# Refining a helical minibinder against a bacterial HIT domain protein

The target is a bacterial HIT domain-containing protein, named for its histidine triad motif.

Target sequence: MKPTIFTKIINGNIPSHKVYEDEKTFAFLDIHPVTEGHVLVVPKKQVEFIWDLDPSDYQAVMTTVQKVGAHLREALGVPYVGLRVVGVDVPHAHVQIIPFTEASELDYHPDMTAEPDHSALAALAEKIRL

Starting binder, 78 residues: SKKIEALLDQMLDIADEPPDDPEEKLRKAAKTRAELEKELAQASEEEMAELRGYFLQFQYLQFFFAVMHEKAQRAANQ

The predicted pose of the binder on its target:
């Protein structure tokens, strides 16, 4: 199986703005976020769909999702934290954690041609890292 | 979309190459990136929606090469 971009991020071959890591999971900031603090949580095991994860890996992912999501609500001072699983972009299971104030923010489509503000993302990751 | 996929695969292959000659690696990446950016700029709104997954990969490859470029500039300034 060919490594996905997320496997390369997990292994440190491609840089990321890490928020959390444990034995089975890795969490990092999306660099073209829907909202400030948009985090991706991935299993270290490369499986395309979350529904196909072994129960231990699925439970580890969702435990990390709960931990990060609860933390973001307090650290960013937002009333809501949304979860989104789509899975059509990269064949590596990932759960999106999207902090928001107004539900309409979830409809935002980032400008993928804009240069990411890596300095701001690095500072944010430092602030919210667990 | 076949052309964009092929260009992304080229970027991934360049990223995986041994770092024997960082300037050559960056030059190859810059050429492929410029071609990919042209193709993305020509994409319709409908094509852009279909390309969401490829834009995610493009984001992280741009980050990778930006970090490599910064490291190469620091080495040249020493």
């Amino acid at each position: 199986m060919k490594p996905t971009i997320f496997t390369k991020i997990i292994n440190g071959n491609i840089p990321s703005h890490k928020v959390y890591e444990d034995e089975k999971t890795f969490a990092f900031l999306d660099i073209h976020p829907v909202t400030e603090g948009h985090v991706l949580v991935v299993p270290k095991k490369q499986v395309e769909f979350i529904w196909d994860l072994d129960p231990s890996d699925y439970q580890a992912v969702m435990t990390t999702v709960q931990k990060v999501g609860a933390h973001l609500r307090e650290a960013l001072g937002v009333p809501y934290v949304g979860l989104r699983v789509v899975g059509v972009d990269v064949p590596h299971a990932h759960v999106q954690i999207i902090p928001f104030t107004e539900a309409s923010e979830l409809d935002y489509h980032p400008d993928m041609t804009a240069e990411p503000d890596h300095s701001a993302l690095a500072a944010l990751a430092e602030k919210i890292r667990l | 979309s076949k052309k964009i996929e092929a260009l992304l695969d080229q970027m991934l292959d360049i990223a995986d190459e041994p770092p024997d000659d960082p300037e050559e690696k960056l030059r190859k990446a810059a050429k492929t990136r410029a071609e990919l950016e042209k193709e993305l700029a020509q994409a319709s709104e409908e094509e852009m929606a279909e390309l969401r997954g490829y834009f995610l990969q493009f984001q992280y490859l741009q980050f990778f090469f930006a970090v490599m470029h910064e490291k190469a500039q620091r080495a040249a300034n020493q």

The site on the target combines a hydrophobic patch (Ile5, Ile9, Ile14, Pro15 and Ile31) with a loop running from Met112 to Pro116. It also includes the charged residues Lys2, Lys8, Asp89 and Glu115. The starting binder met it mainly through helix 3, with support from helix 1.

All structures and effects on binding here are a model's predictions, presumably reasonable but never measured. Each variant was made from the best design so far, called the parent, and compared with it.

## Gln59 to Leu

Binder Gln59, in helix 3, lay against target Ile31, His32 and Met112. Checked in silico, its mutation to Leu looked like a wash, and the parent stayed. Leucine kept target Ile31 and His32 but lost Met112, so a greasier side chain apparently offered no net advantage.

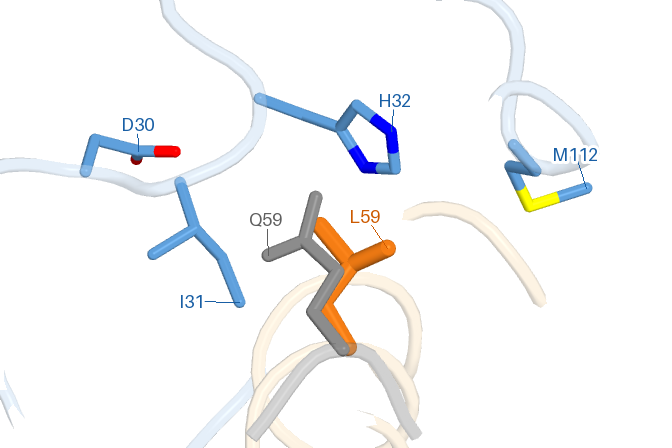
Gln59 to Leu, with the old side chain in gray, the new one in orange, and target Asp30, Ile31, His32 and Met112 in blue. Dashes in these pictures mark polar contacts in a single prediction; the text counts only contacts that most of the models share.

## Phe55 to Tyr

One helical turn earlier, binder Phe55 rested on target Met112. Changing it to Tyr seemed to help predicted binding, and this variant became the parent. Tyrosine reached target Thr113 as well, and binder Gln59 gained a hydrogen bond to the backbone of target Ala114. A better hold on this loop may have outweighed binder Tyr60's lost contacts with target Phe28 and Leu29.

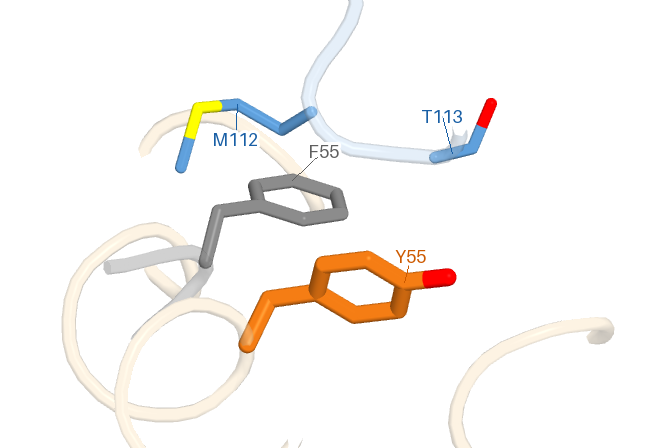
Phe55 to Tyr beside target Met112 and Thr113.

## Gly53 to Asn, Tyr55 to Phe and Phe64 to His

In helix 3, binder Gly53 grazed target Asp89, Tyr55 met target Met112 and Thr113, and Phe64 covered target Asn13, Ile14 and Pro15. With Asn, Phe and His in their respective places, the modelled interface was plausibly less stable, and the parent was kept.

Asn53 reached target Val88, but Phe55 lost target Thr113. His64 hydrogen-bonded to the backbone of target Asn13 while leaving Pro15. Either loss could have contributed.

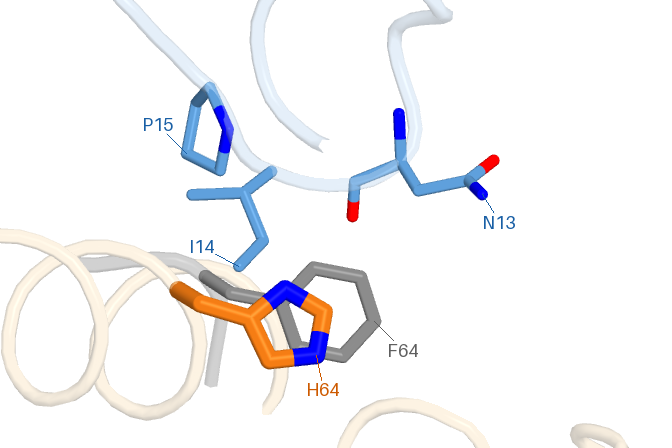
Phe64 to His beside target Asn13, Ile14 and Pro15.

## Tyr55 to Thr

Binder Tyr55 spanned target Met112 and Thr113. Its mutation to Thr was predicted to be affinity-reducing and was dropped. Threonine touched only target Met112, and binder Gln59 lost its bond to target Ala114. A short, branched side chain probably could not support the loop as the ring had.

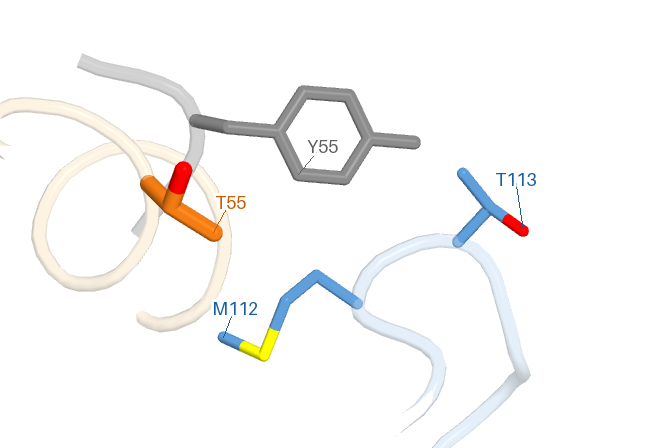
Tyr55 to Thr beside target Met112 and Thr113.

## Arg52 to Lys

Binder Arg52, early in helix 3, formed a salt bridge with target Asp89 and leaned on Met112. In the model, Lys here looked like a downgrade, so Arg stayed. Lysine lost both contacts and sat near the like charge of target Arg84. Positive charge alone seemed insufficient without arginine's reach and broad guanidinium group.

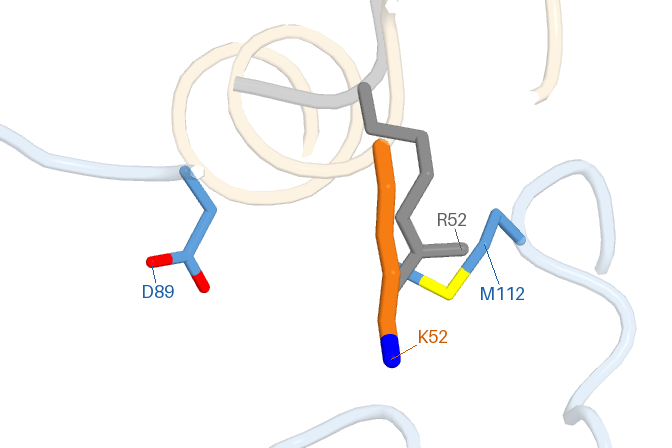
Arg52 to Lys with target Asp89 and Met112.

## Ala49 to Pro

Binder Ala49 sat in the loop before helix 3, with no lasting target contact. The change to Pro seemed to help predicted binding greatly and was carried forward. Proline made no steady contact either, so contacts do not explain the gain. Its ring restricts the backbone and may have steadied the entry into the binding helix.

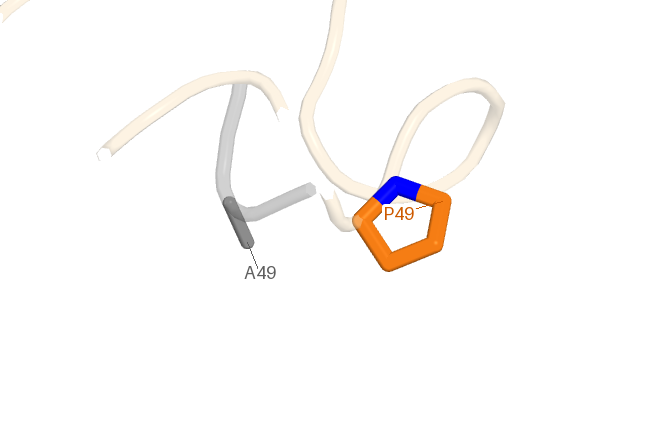
Ala49 to Pro, with the old binder laid onto the new pose and no target residue near enough to draw.

## Gln57 to Glu

Binder Gln57, in helix 3, touched target Ile5. After mutation to Glu, the computed interface was plausibly far less stable, and the variant was set aside. The contacts were unchanged and give no explanation. One possibility is the cost of shielding a charge from water beside a hydrophobic residue.

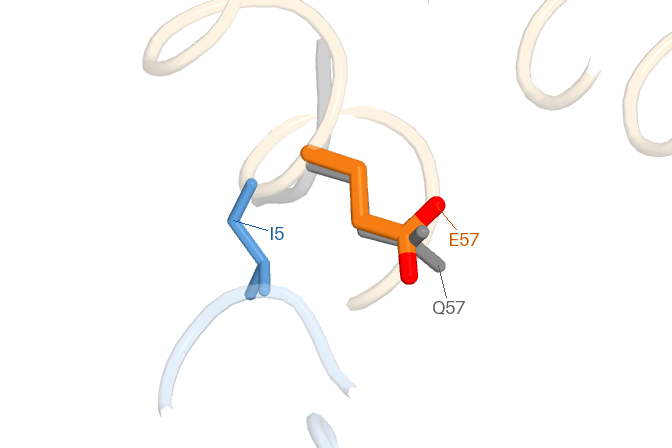
Gln57 to Glu beside target Ile5.

## Lys28 to Val, Gln59 to His and Phe64 to His

Binder Lys28, in helix 2, had no regular target partner. Gln59 touched target His32 and bonded to the backbone of target Met112 and Ala114, while Phe64 covered target Ile14 and Pro15. Together, Val28, His59 and His64 were predicted to reduce affinity, and none was kept.

Val28 stayed off the target, and His64 kept the old partners. His59 added target Ile31 and Pro116 but lost the Ala114 bond, and binder Arg52 lost its salt bridge to target Asp89. These polar losses may have mattered, though the variant cannot single out one mutation.

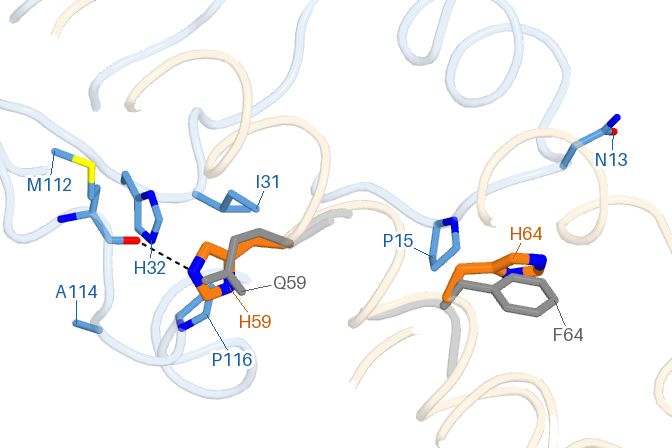
Gln59 to His and Phe64 to His among target residues including Pro15, His32, Met112 and Pro116.

## Leu12 to Ala

Binder Leu12, in helix 1, lay along target Lys8. Trimming it to Ala looked like a downgrade in silico, so Leu remained. Alanine only brushed that lysine, suggesting that a longer side chain was needed to cover its hydrocarbon stem.

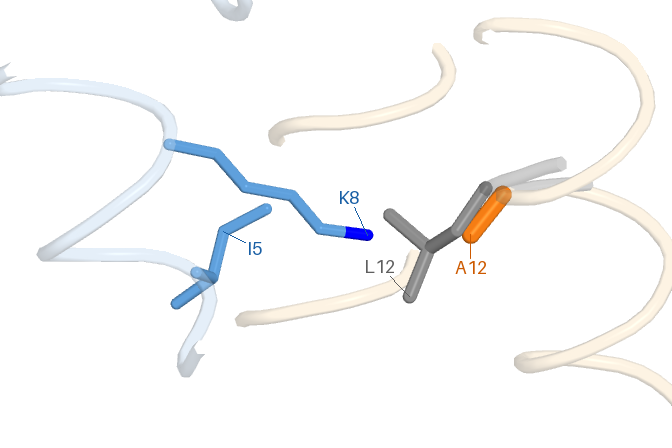
Leu12 to Ala with target Ile5 and Lys8.

## Phe64 to His

Binder Phe64, over target Ile14 and Pro15, was now mutated to His alone. The change seemed to hurt predicted binding badly and was discarded. Histidine kept both partners and bonded to the backbone of target Asn13, but binder Val67 came off target Pro15. The hydrogen bond probably did not repay the cost of putting a polar ring on a hydrophobic patch.

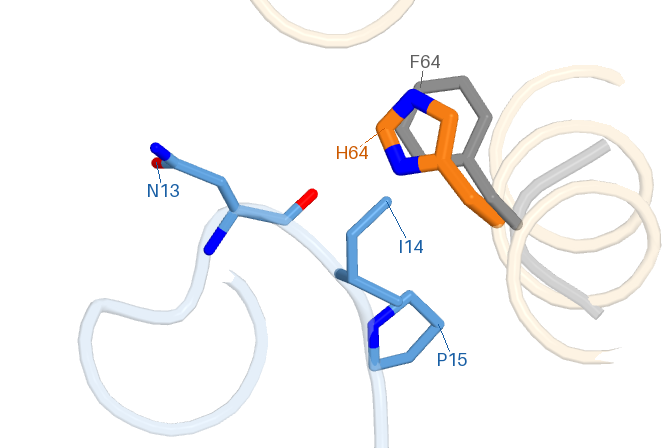
Phe64 to His with target Asn13, Ile14 and Pro15.

## Arg52 to Tyr

Binder Arg52 paired with target Asp89. With Tyr in its place, the modelled interface was plausibly less stable, and the parent stood. The ring touched target Asp89 and Met112 but could not form a salt bridge. As with lysine, losing that pairing was the likely cost.

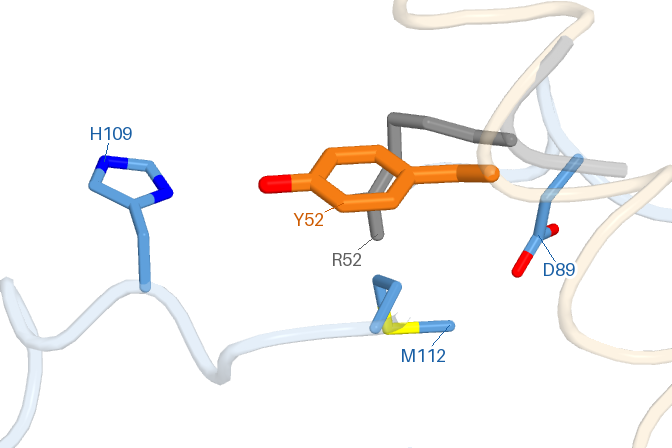
Arg52 to Tyr with target Asp89, His109 and Met112.

## Asp9 to Glu

Binder Asp9, in helix 1, made a salt bridge with target Lys2. Lengthening it to Glu was computed to be about affinity-neutral, and Asp stayed. The bridge persisted, presumably because a flexible lysine can accommodate either acid.

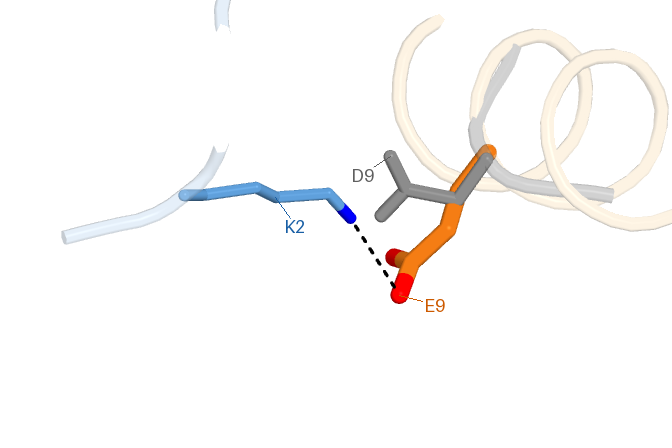
Asp9 to Glu beside target Lys2.

## Arg52 to Gln, Tyr55 to Met and Gln59 to Tyr

Binder Arg52 held target Asp89, Tyr55 met target Met112 and Thr113, and Gln59 engaged target His32 and the loop backbone. Checked computationally, the combination of Gln52, Met55 and Tyr59 looked like a large downgrade and was not adopted.

Gln52 lost the salt bridge, while Met55 kept the old partners. Tyr59 spread along target Thr113 to Pro116, bonding to the backbone at Thr113 instead of Met112 and Ala114. Broader coverage apparently did not make up for the other changes.

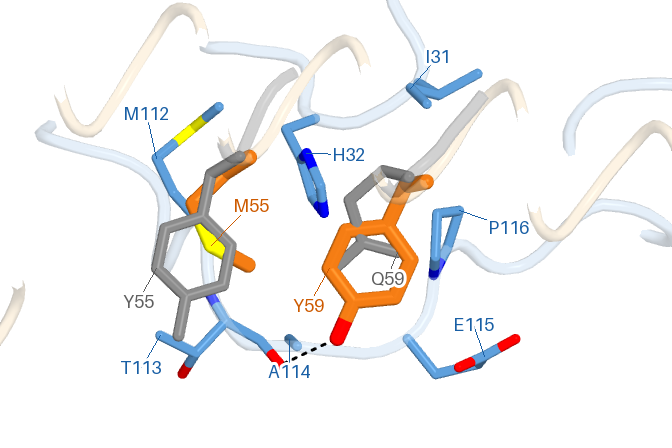
Gln59 to Tyr and Tyr55 to Met with target Ile31, His32 and Met112 through Pro116.

## Tyr60 to Trp, Phe64 to Gln and Val67 to Ile

Along helix 3, binder Tyr60 nestled among target Ile5, Ile9, Ile14 and Ile31, Phe64 covered target Ile14 and Pro15, and Val67 touched that same proline. Changing them to Trp, Gln and Ile seemed to hurt modelled binding severely, so the parent was retained.

Trp60 extended to target Pro15, Ser16 and Phe28, and Ile67 stayed on the proline. Gln64 bonded to the backbone of target Asn13 but left Ile14. Polarity at binder position 64 is again a suspect, although the bulky tryptophan may also have fitted poorly.

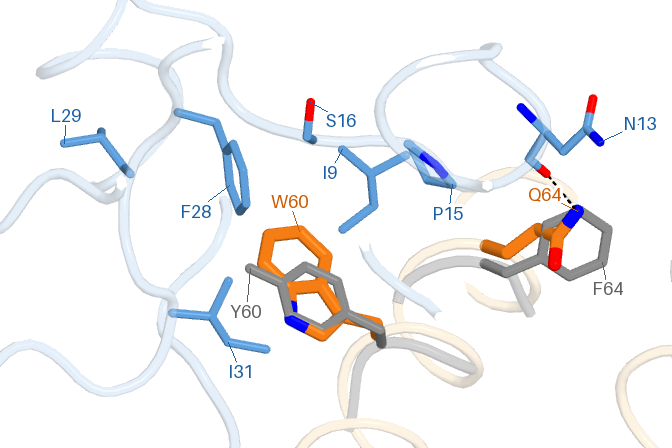
Tyr60 to Trp and Phe64 to Gln among target residues including Ile9, Asn13, Pro15 and Phe28.

## Asp13 to Ser, Gln59 to His and Gln62 to Lys

Binder Asp13 (helix 1) and Gln62 (helix 3) had no consistent target partners, while Gln59 touched target His32 and bonded to the backbone of target Met112 and Ala114. With Ser13, His59 and Lys62, the predicted interface was plausibly more stable, and this variant became the parent.

Lys62 formed a salt bridge with target Glu115. His59 preserved the glutamine's contacts and added target Pro116, while Ser13 remained unengaged. The new charge pair is an attractive explanation, but none of these mutations was tested alone.

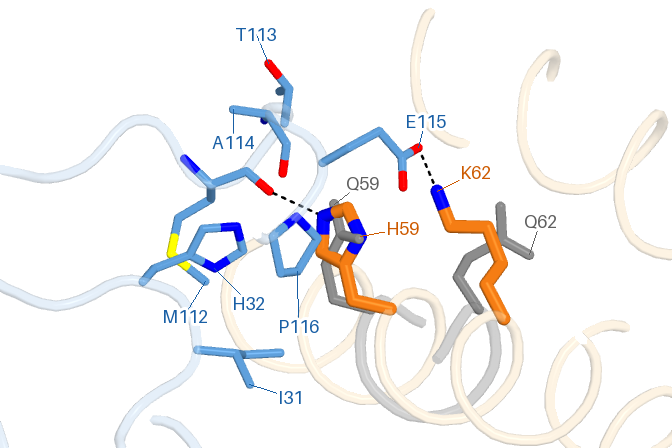
Gln59 to His and Gln62 to Lys with target Ile31, His32 and Met112 through Pro116.

## Lys31 to Glu

Binder Lys31, in helix 2, made no sustained target contact. Its mutation to Glu was predicted to be roughly affinity-neutral, and Lys was kept. Glutamate found no partner either, which probably explains why reversing the charge mattered so little.

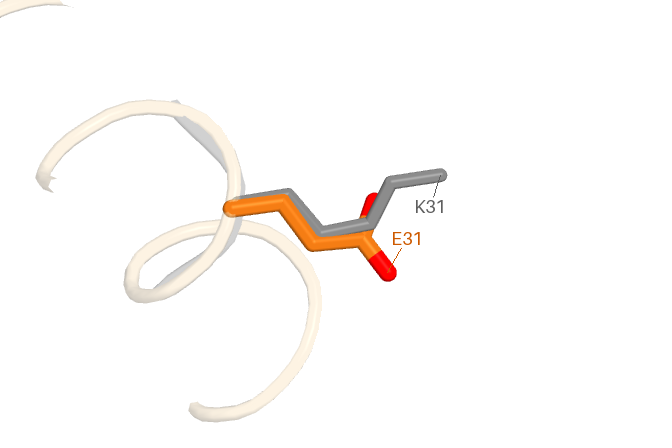
Lys31 to Glu, with no target residue close enough to show.

## Asp9 to Glu

Binder Asp9 still paired with target Lys2 in the updated parent. Rechecked in silico, Glu looked like a wash and was not carried forward. The salt bridge again survived, suggesting that either length suited this position.

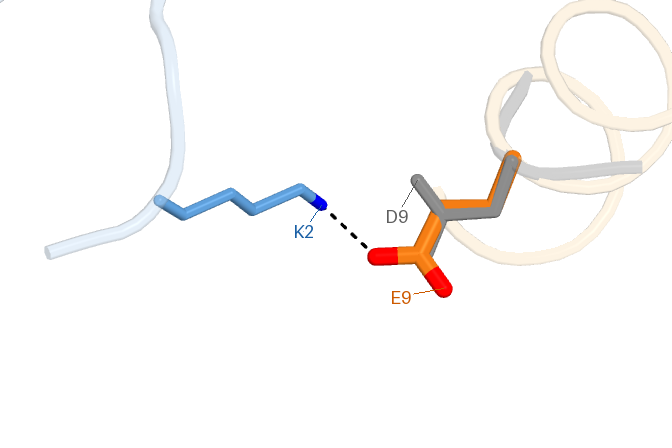
Asp9 to Glu with target Lys2.

## Tyr55 to Leu, Leu56 to Ala and Phe63 to Ile

In helix 3, binder Tyr55 met target Met112 and Thr113, Leu56 touched target Ile31, and Phe63 lay across target Pro15, Ser16, His17 and His118. The change to Leu, Ala and Ile seemed to hurt predicted binding greatly, leaving the parent in place.

Leu55 lost target Thr113, Ala56 only skimmed target Met112, and Ile63 reached just target Ile14 and Pro15. Helix 1 also lost its salt bridge to target Lys2 and its contact with Lys8. Shrinking these side chains together probably left the interface underfilled.

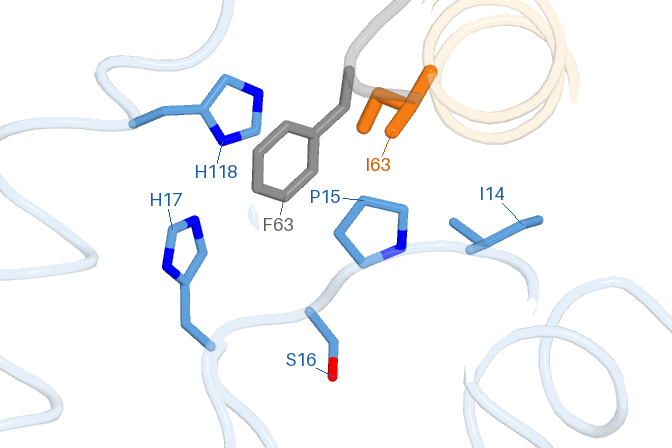
Phe63 to Ile with target Ile14, Pro15, Ser16, His17 and His118.

## Leu12 to Met, Lys62 to His and Phe63 to Glu

Binder Leu12 rested on target Lys8, Lys62 paired with target Glu115, and Phe63 covered target Pro15 to His17 and His118. After mutation to Met, His and Glu, the computed interface was plausibly much less stable, and the variant was dropped.

Met12 added target Ile5, while His62 replaced the salt bridge with a hydrogen bond. Glu63 retained only target His118, and binder Val67 left target Pro15. The lost aromatic packing and the lost charge pair may both have contributed.

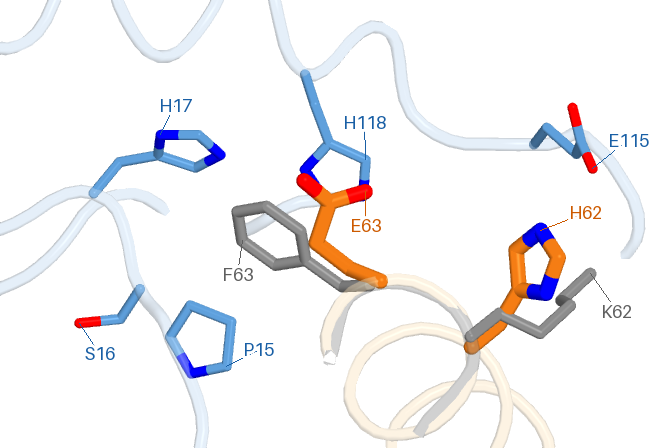
Phe63 to Glu and Lys62 to His with target Pro15, Ser16, His17, Glu115 and His118.

## The resulting design

The best design carried Asp13 to Ser, Ala49 to Pro, Phe55 to Tyr, Gln59 to His and Gln62 to Lys. It was predicted to be far better than the start, with a confidently modelled interface.

Final sequence: SKKIEALLDQMLSIADEPPDDPEEKLRKAAKTRAELEKELAQASEEEMPELRGYYLQFHYLKFFFAVMHEKAQRAANQ

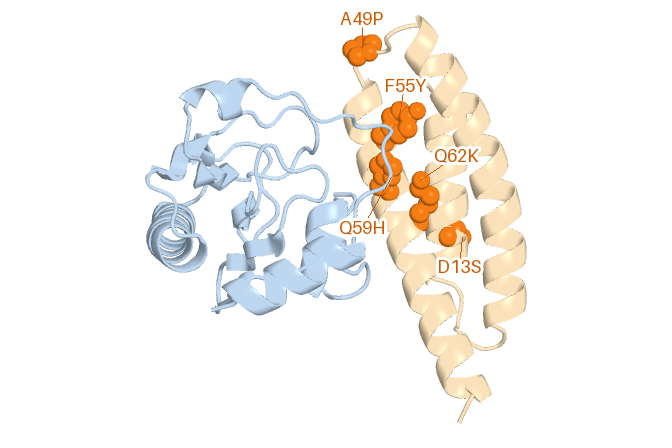
The whole final complex, with the target in pale blue, the binder in pale orange and the side chains that differ from the start as orange spheres.

## What this target wants from a binder

The predictions favor a helix that lays large, mostly hydrophobic side chains across the target's patch, as binder Leu56, Tyr60, Phe63 and Phe64 did with help from Val67. The evidence is clearest for Phe64, since the others were changed only in combinations. Against the target loop, they favor Tyr at binder position 55 and accept Gln or His at 59, both able to bond to its backbone, although Leu matched Gln in the starting design.

Around this core, the favored design matches charges: binder Arg52 with target Asp89, binder Lys62 with target Glu115, and either acid at binder position 9 with target Lys2. The predictions also favor binder Leu12 against target Lys8, and Pro49 just before the binding helix.

They argue against shrinking binder positions 12 or 55, replacing Arg52, and placing Glu at 57 or a polar side chain at 64, and probably at 63. An added hydrogen bond or a wider footprint did not rescue variants that gave up hydrophobic fit or a well-placed salt bridge.